The target is RimP, a bacterial factor that helps the small ribosomal subunit mature. The site in question takes in a helix, a neighbouring strand and the loops around them.

Target sequence: MSTAFPSPQERVRTFLSTFFQDAGYRLAYMVTSSHQGTPKLHVAFEHPDGTAPSLDLCVRFHKQLRLLLPQEGLFTDTLNLEVSSPGLDRPLFGVEDFKRFQGRDVQLVLKAPIEGKKRFNARLDRVDDTSIHALVHHESLEVAIENIHHCKLIPIL

The starting design, an 89-residue minibinder: DKKKKLYKKVYKKFKKVLKKYKKKKKYGDLDAEVYLSDDNITVYIDPDGDLAIALNRGNRSKVSAVSLEDLDEDDLDDFLNDFLDRFFR

Computed backbone of the complex, before any changes:
């Protein structure tokens, strides 16, 4: 059930997306978690053309976000913050990511199984606004985007 | 093996940075971060005492930090191993 108020995670995502866009970059993804009661946030970003940011950029934004996130009321001073490039096996979130990486091989984990399977490798063959058409062993499988729990690129070596 | 070799390099740089930090703190000369950086590894401590490790390999860059105020030797090992595990994943 959705409410009129954004979730804490959505507030963080909106702030980060704006922050990177205003700086001339793009938020690639974020992951929230906790470790022994301490909140953890992993933020990945990239140049607008998809190239990986330099280490110096990662350091600079790490320092800025460590100060800004508590000041914005999004986290306490105890946050474990990680800032990185996206990586070759980056997670994909939402239709925009799926459309961007059409033609790539991915690992899929579903919320509900299809034909008894929840986890499989597939190629993103075609992406609609509400579903993906994945090739599994040369057969096309339509997967609703809302049924995707996790999706992750399989690196091309 | 590659992870273990990198752990040793990172830990060595950490010790050097910590030594510089303690010296600057002793003399009241801590108005900027203390760091050591080479091509692929940067270890730094900001004036507030937060230790950060920045690591690059190819197109992978990652920075993570921990507060020195709560850091014991086991916590440092846990932090470094977790960081390196996630970096090579």

Nothing here has been assayed: every structure and every effect on binding is a model's prediction. The starting design has no reliable pose on RimP and serves as the current lead until a trial surpasses it. Swaps always refer to the binder.

Problem: What does A52T, in the binder's third strand, do?

Solution: It is predicted to diminish binding. Threonine adds a hydroxyl and a branch that generally suits strands, but neither version docks reliably, so no contacts explain the drop.

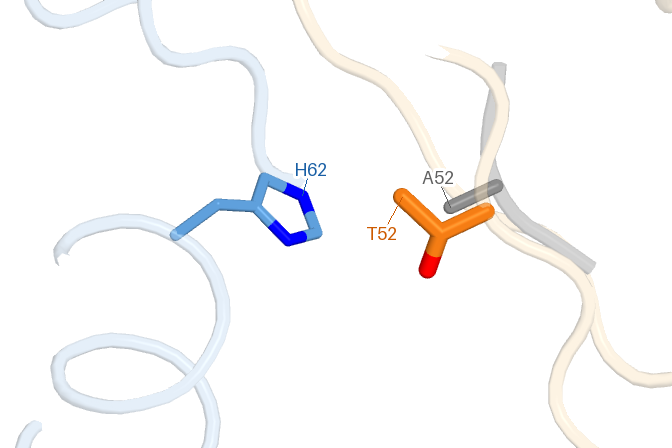
A52T near target His62, with the old side chain in gray, the new one in orange and the target in blue. Throughout, dashed lines are the polar contacts of just the one model drawn; the description keeps to bonds found in a majority of the models.

Problem: How does D31P, in a binder loop, fare?

Solution: The score is about level, and the starting design stays. Proline removes a negative charge and stiffens the backbone, but makes no lasting contact with RimP.

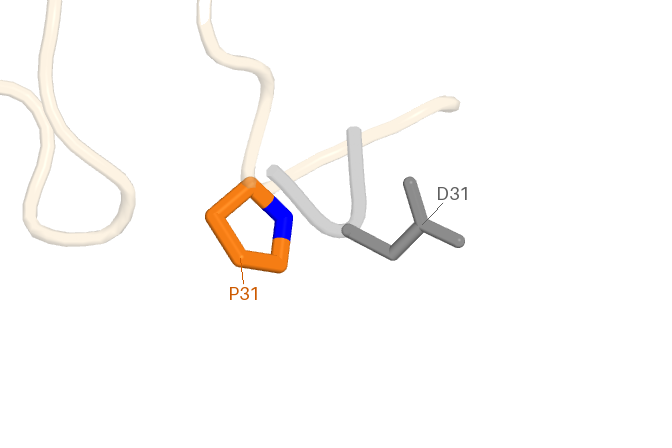
D31P, with no target residue close enough to draw.

Problem: What about N56Y in the third strand, with N59F in the following loop?

Solution: The modelled interaction gets weaker. Two polar amides become aromatic rings, yet the binder still finds no dependable pose, and neither swap can be blamed alone.

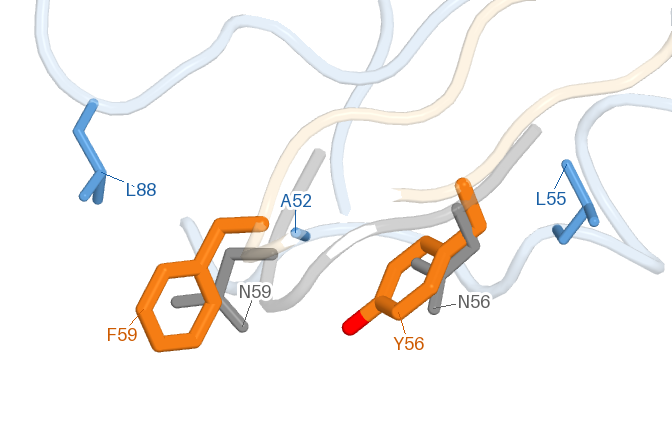
N56Y and N59F with target Ala52, Leu55 and Leu88.

Problem: Does N56I, by itself, help?

Solution: It is inferior by the score. Isoleucine is hydrophobic and favors strands, but docking remains uncertain and offers no explanation.

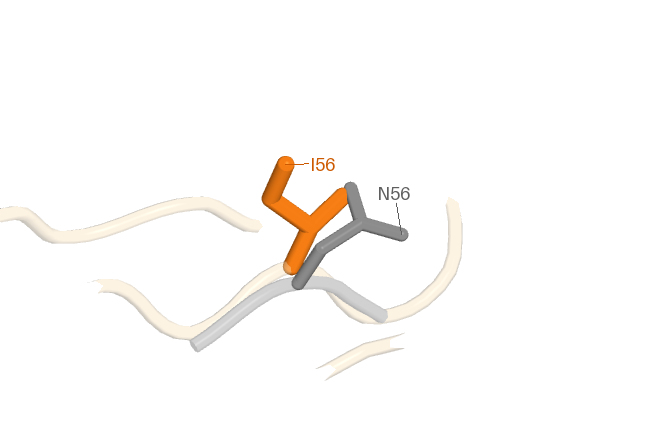
N56I, with no target residue in drawing range.

Problem: What follows from the loop swap E33G?

Solution: Predicted binding diminishes. The binder loses a negative charge and gains flexibility; without a trustworthy pose, we cannot tell which matters.

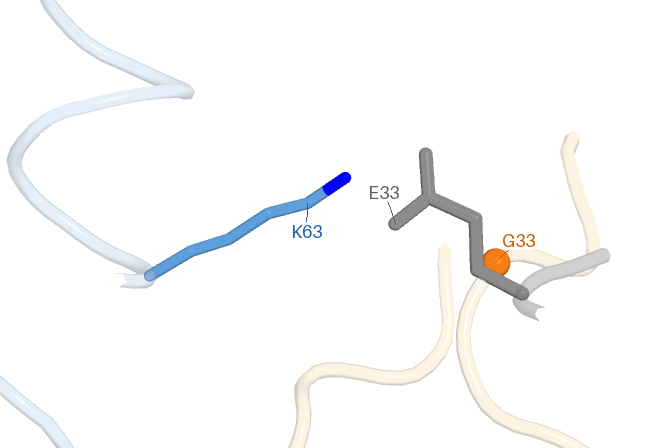
E33G beside target Lys63.

Problem: How does N59Q do alongside D82L, in the binder's second helix?

Solution: The pair is inferior by the score. One swap lengthens an amide and the other makes an acidic position hydrophobic. The binder remains unsettled, leaving the cause open.

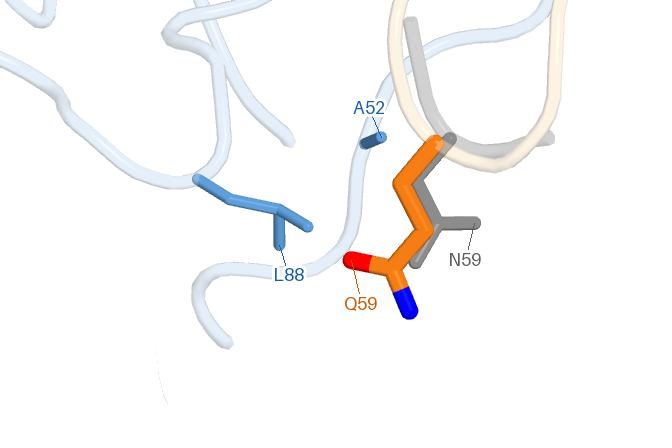
N59Q with target Ala52 and Leu88.

Problem: What happens with K62M, in the fourth strand?

Solution: It is predicted to boost binding greatly, and becomes the current lead. A definite pose appears, with binder Met62 lying against target Glu82 and Ser84. Its neighbours Val63 and Ser61 form backbone hydrogen bonds with target Val83 and Ser85, respectively, so the binder's strand pairs with RimP's.

One might have expected lysine to suit a nearby glutamate. A plausible reading is that this spot prefers a flexible, uncharged side chain, which can pack across the strand without the cost of burying a charge.

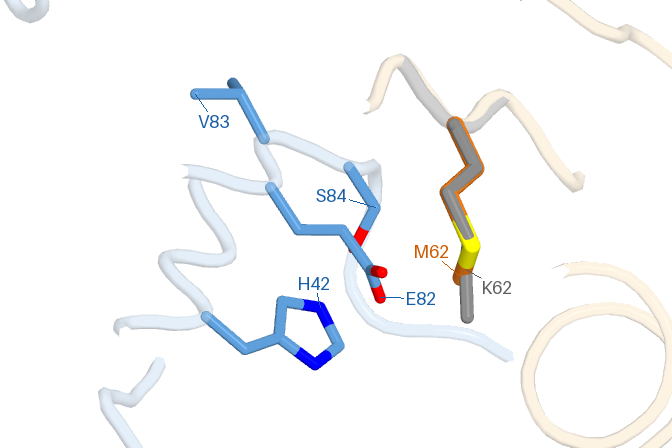
K62M with target His42, Glu82, Val83 and Ser84.

Problem: What do M62Y and V63H do to that same strand?

Solution: The modelled interaction gets much weaker. Binder Met62 had covered target Glu82 and Ser84, while binder Val63 nestled against Cys58, Val59 and His62 of the target helix and hydrogen-bonded to Val83. With two rings in their place, no reliable pose survives. They may be too bulky, or histidine too polar, but the trial cannot separate the swaps.

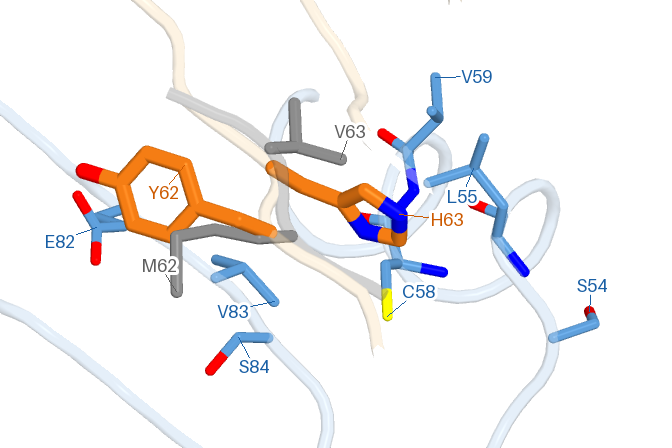
M62Y and V63H with target Leu55, Cys58, Val59, Glu82, Val83 and Ser84.

Problem: What is the effect of S61A, also in the fourth strand?

Solution: It is predicted to diminish binding. Alanine keeps serine's packing against target Leu55 and its backbone hydrogen bonds to target Ser85, so the contacts do not explain the loss. The missing hydroxyl may matter.

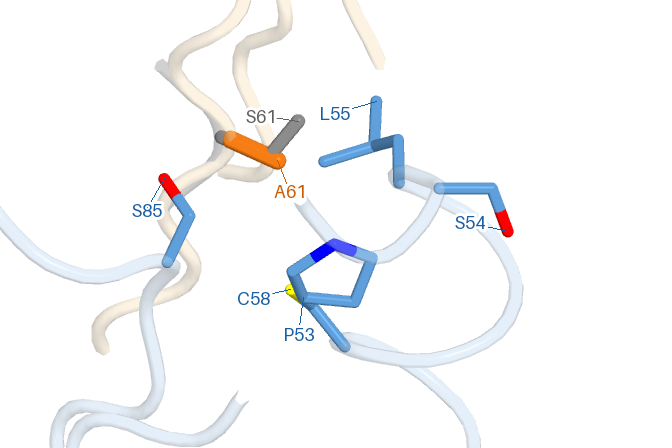
S61A with target Pro53, Ser54, Leu55, Cys58 and Ser85.

Problem: How does A54W, in the third strand, compare?

Solution: It is far inferior by the score. Tryptophan touches target Leu55 just as alanine did, but the pose shifts. Binder Glu33 loses its salt bridge to target Lys63, binder Asp46 switches from target Arg66 to Lys63, and binder Asn56 leaves Leu55. New packing by binder Thr42 on Leu55 and binder Arg60 on target Leu88 does not compensate. The large ring probably cannot fit in the original arrangement.

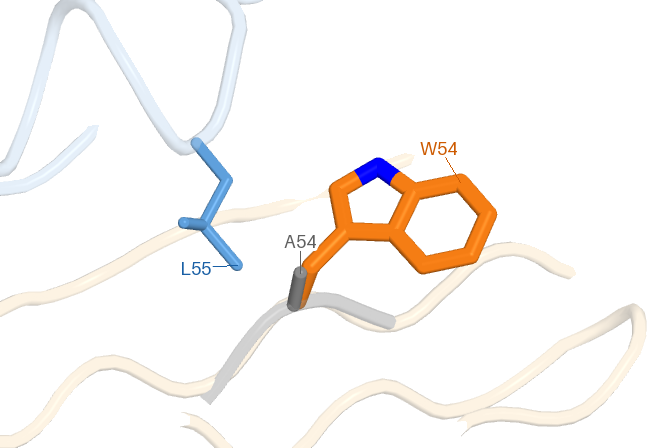
A54W beside target Leu55.

Problem: What comes of combining E33K and S61Q?

Solution: Predicted binding diminishes sharply, and the binder docks differently. Binder Glu33 had a salt bridge to target Lys63; lysine, carrying the same charge as that partner, holds no stable contact. Binder Gln61 only grazes target Ala52, Pro53 and Ser85, giving up serine's backbone bonds and its packing on Leu55. Either change could be responsible.

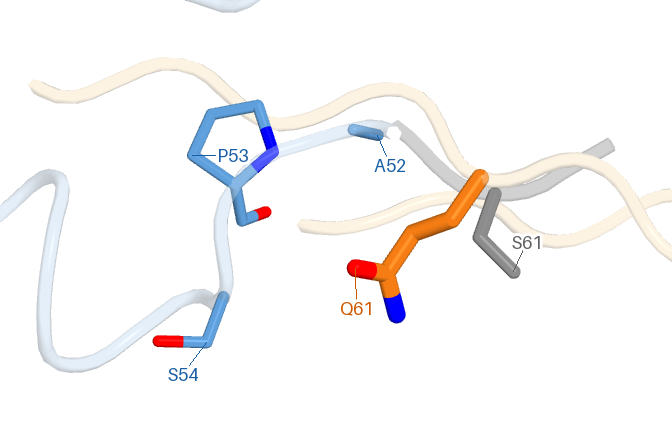
S61Q with target Ala52, Pro53 and Ser54.

Problem: What about N56G in the third strand, with R60H in the fourth?

Solution: The modelled interaction gets stronger, making this the current lead. Binder Asn56 had packed against target Leu55, which glycine hardly reaches. Binder Arg60 had hydrogen-bonded to the backbone of target Ser85 and Pro86 and rested on Gly87; histidine bonds to Ser85. The salt bridge from binder Asp46 to target Arg66 also goes.

Thinner contacts do not explain a gain. Smaller side chains may let this end of the binder settle more comfortably, though neither swap earns the credit alone.

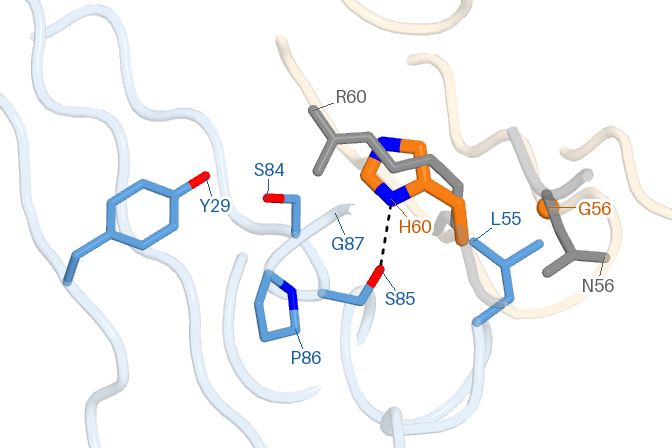
N56G and R60H with target Leu55, Ser84, Ser85, Pro86 and Gly87.

Problem: How does D50I, in the third strand, turn out?

Solution: It is predicted to diminish binding severely. Binder Asp50 formed a salt bridge with target Arg66. Isoleucine instead packs against target Val59, His62 and Lys63 in a different pose. The acid may help position the binder along this basic stretch of helix in a way that hydrophobic packing cannot.

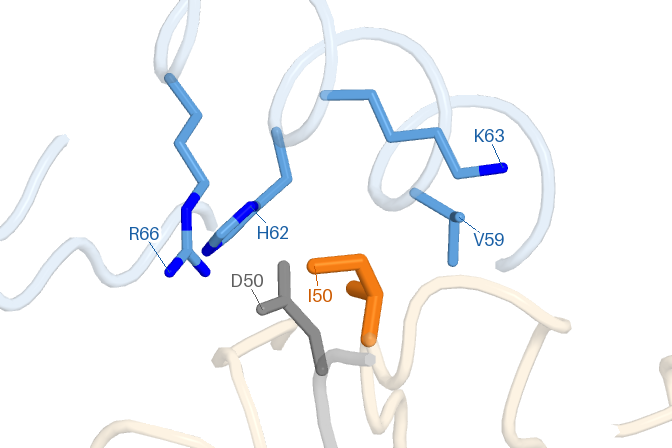
D50I with target Val59, His62, Lys63 and Arg66.

Problem: What does A54S do?

Solution: The modelled interaction gets far weaker. Serine still meets target Leu55, but the pose changes. A hydroxyl is probably unwelcome against leucine's hydrocarbon. Taken with the tryptophan result, this suggests that binder position 54 needs to be both small and nonpolar.

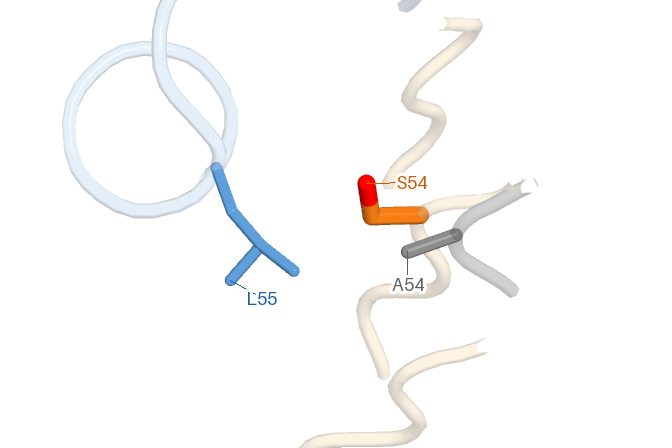
A54S beside target Leu55.

Problem: And S61H?

Solution: It is much inferior by the score. In the current lead, binder Ser61 packs on target Leu55, hydrogen-bonds to its backbone and pairs with target Ser85. Histidine keeps all this, adding a bond to the backbone of target Pro53 and packing on Ser54. However, binder Ser64 loses its hydrogen bond to target Glu82.

Perhaps the ring strains the strand pairing. Alanine, glutamine in a double swap, and histidine all trail serine, consistent with a space suited to a small hydroxyl-bearing side chain.

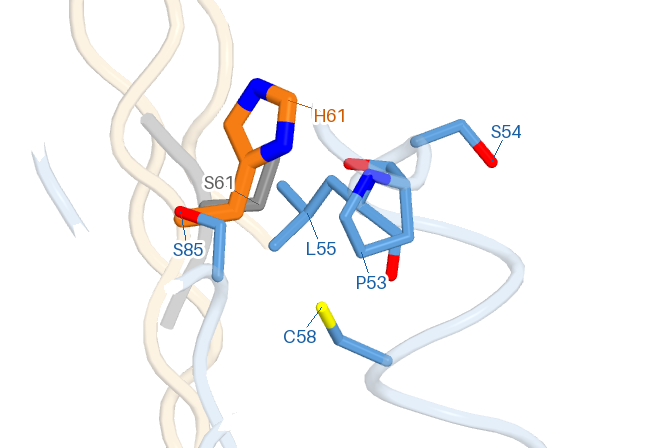
S61H with target Pro53, Ser54, Leu55, Cys58 and Ser85.

Problem: What results from Y44S in the second strand, with A65S in the fourth?

Solution: The pair is predicted to boost binding and becomes the current lead. Binder Tyr44 had leaned on target Val59 and Lys63, whereas serine makes no persistent contact. Binder Ala65 only brushed target His62, Asn80 and Leu81; Ser65 hydrogen-bonds to His62 and bonds to the Leu81 backbone through both its own backbone and its side chain. Binder Asp46 also regains its salt bridge to target Arg66. Longer strand pairing is a plausible cause, but removing the tyrosine may contribute too.

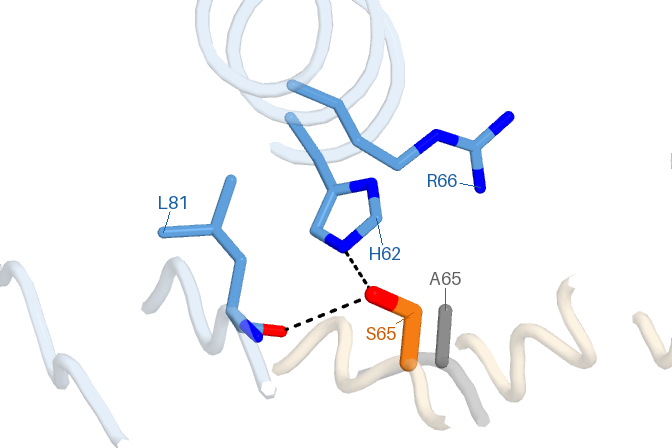
A65S with target His62, Arg66 and Leu81.

That design is the best overall, carrying K62M, N56G, R60H, Y44S and A65S. It is far superior to the start by the score, and its interface is predicted with confidence.

Final sequence: DKKKKLYKKVYKKFKKVLKKYKKKKKYGDLDAEVYLSDDNITVSIDPDGDLAIALGRGNHSMVSSVSLEDLDEDDLDDFLNDFLDRFFR

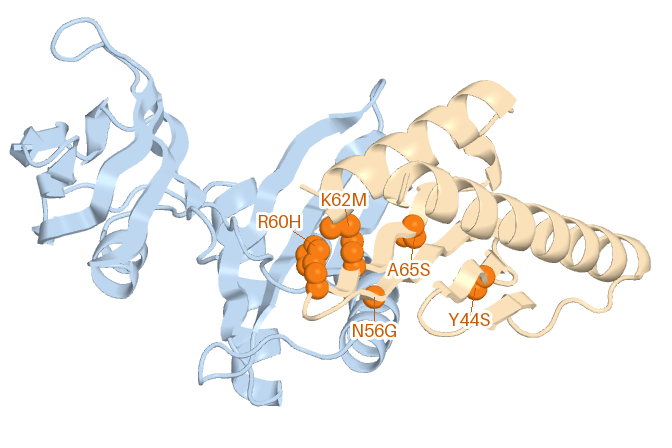
The final complex, with the target pale blue, the binder pale orange and side chains that differ from the start as orange spheres.

What, then, does RimP want? The predictions favor a binder strand that pairs with target Leu81, Val83 and Ser85. Along that strand, they favor a flexible, uncharged Met62 over target Glu82 and Ser84, and a compact, hydrophobic Val63 against the target helix. Small hydroxyl-bearing residues fill out the pattern: binder Ser61, Ser64 and Ser65 bond to target Leu55, Glu82 and His62, respectively. At the ends, binder His60 meets target Ser85 and Gly87, and binder Val66 rests on target Asn80.

Around this core, the predictions favor keeping alanine at binder position 54 and acids facing the helix: binder Glu33 toward target Lys63, and binder Asp46 and Asp50 toward target Arg66. Binder Arg86 adds a salt bridge to target Glu82, although it and binder Arg89 lie near like charges, target Lys40 and Lys152.

They disfavor bulk or polarity at binder position 54, larger side chains or a lost hydroxyl at 61, rings at 62 and 63 together, and trading the acid at 50 for a hydrophobic residue. Above all, they favor preserving the pose and its strand pairing over gaining extra contacts.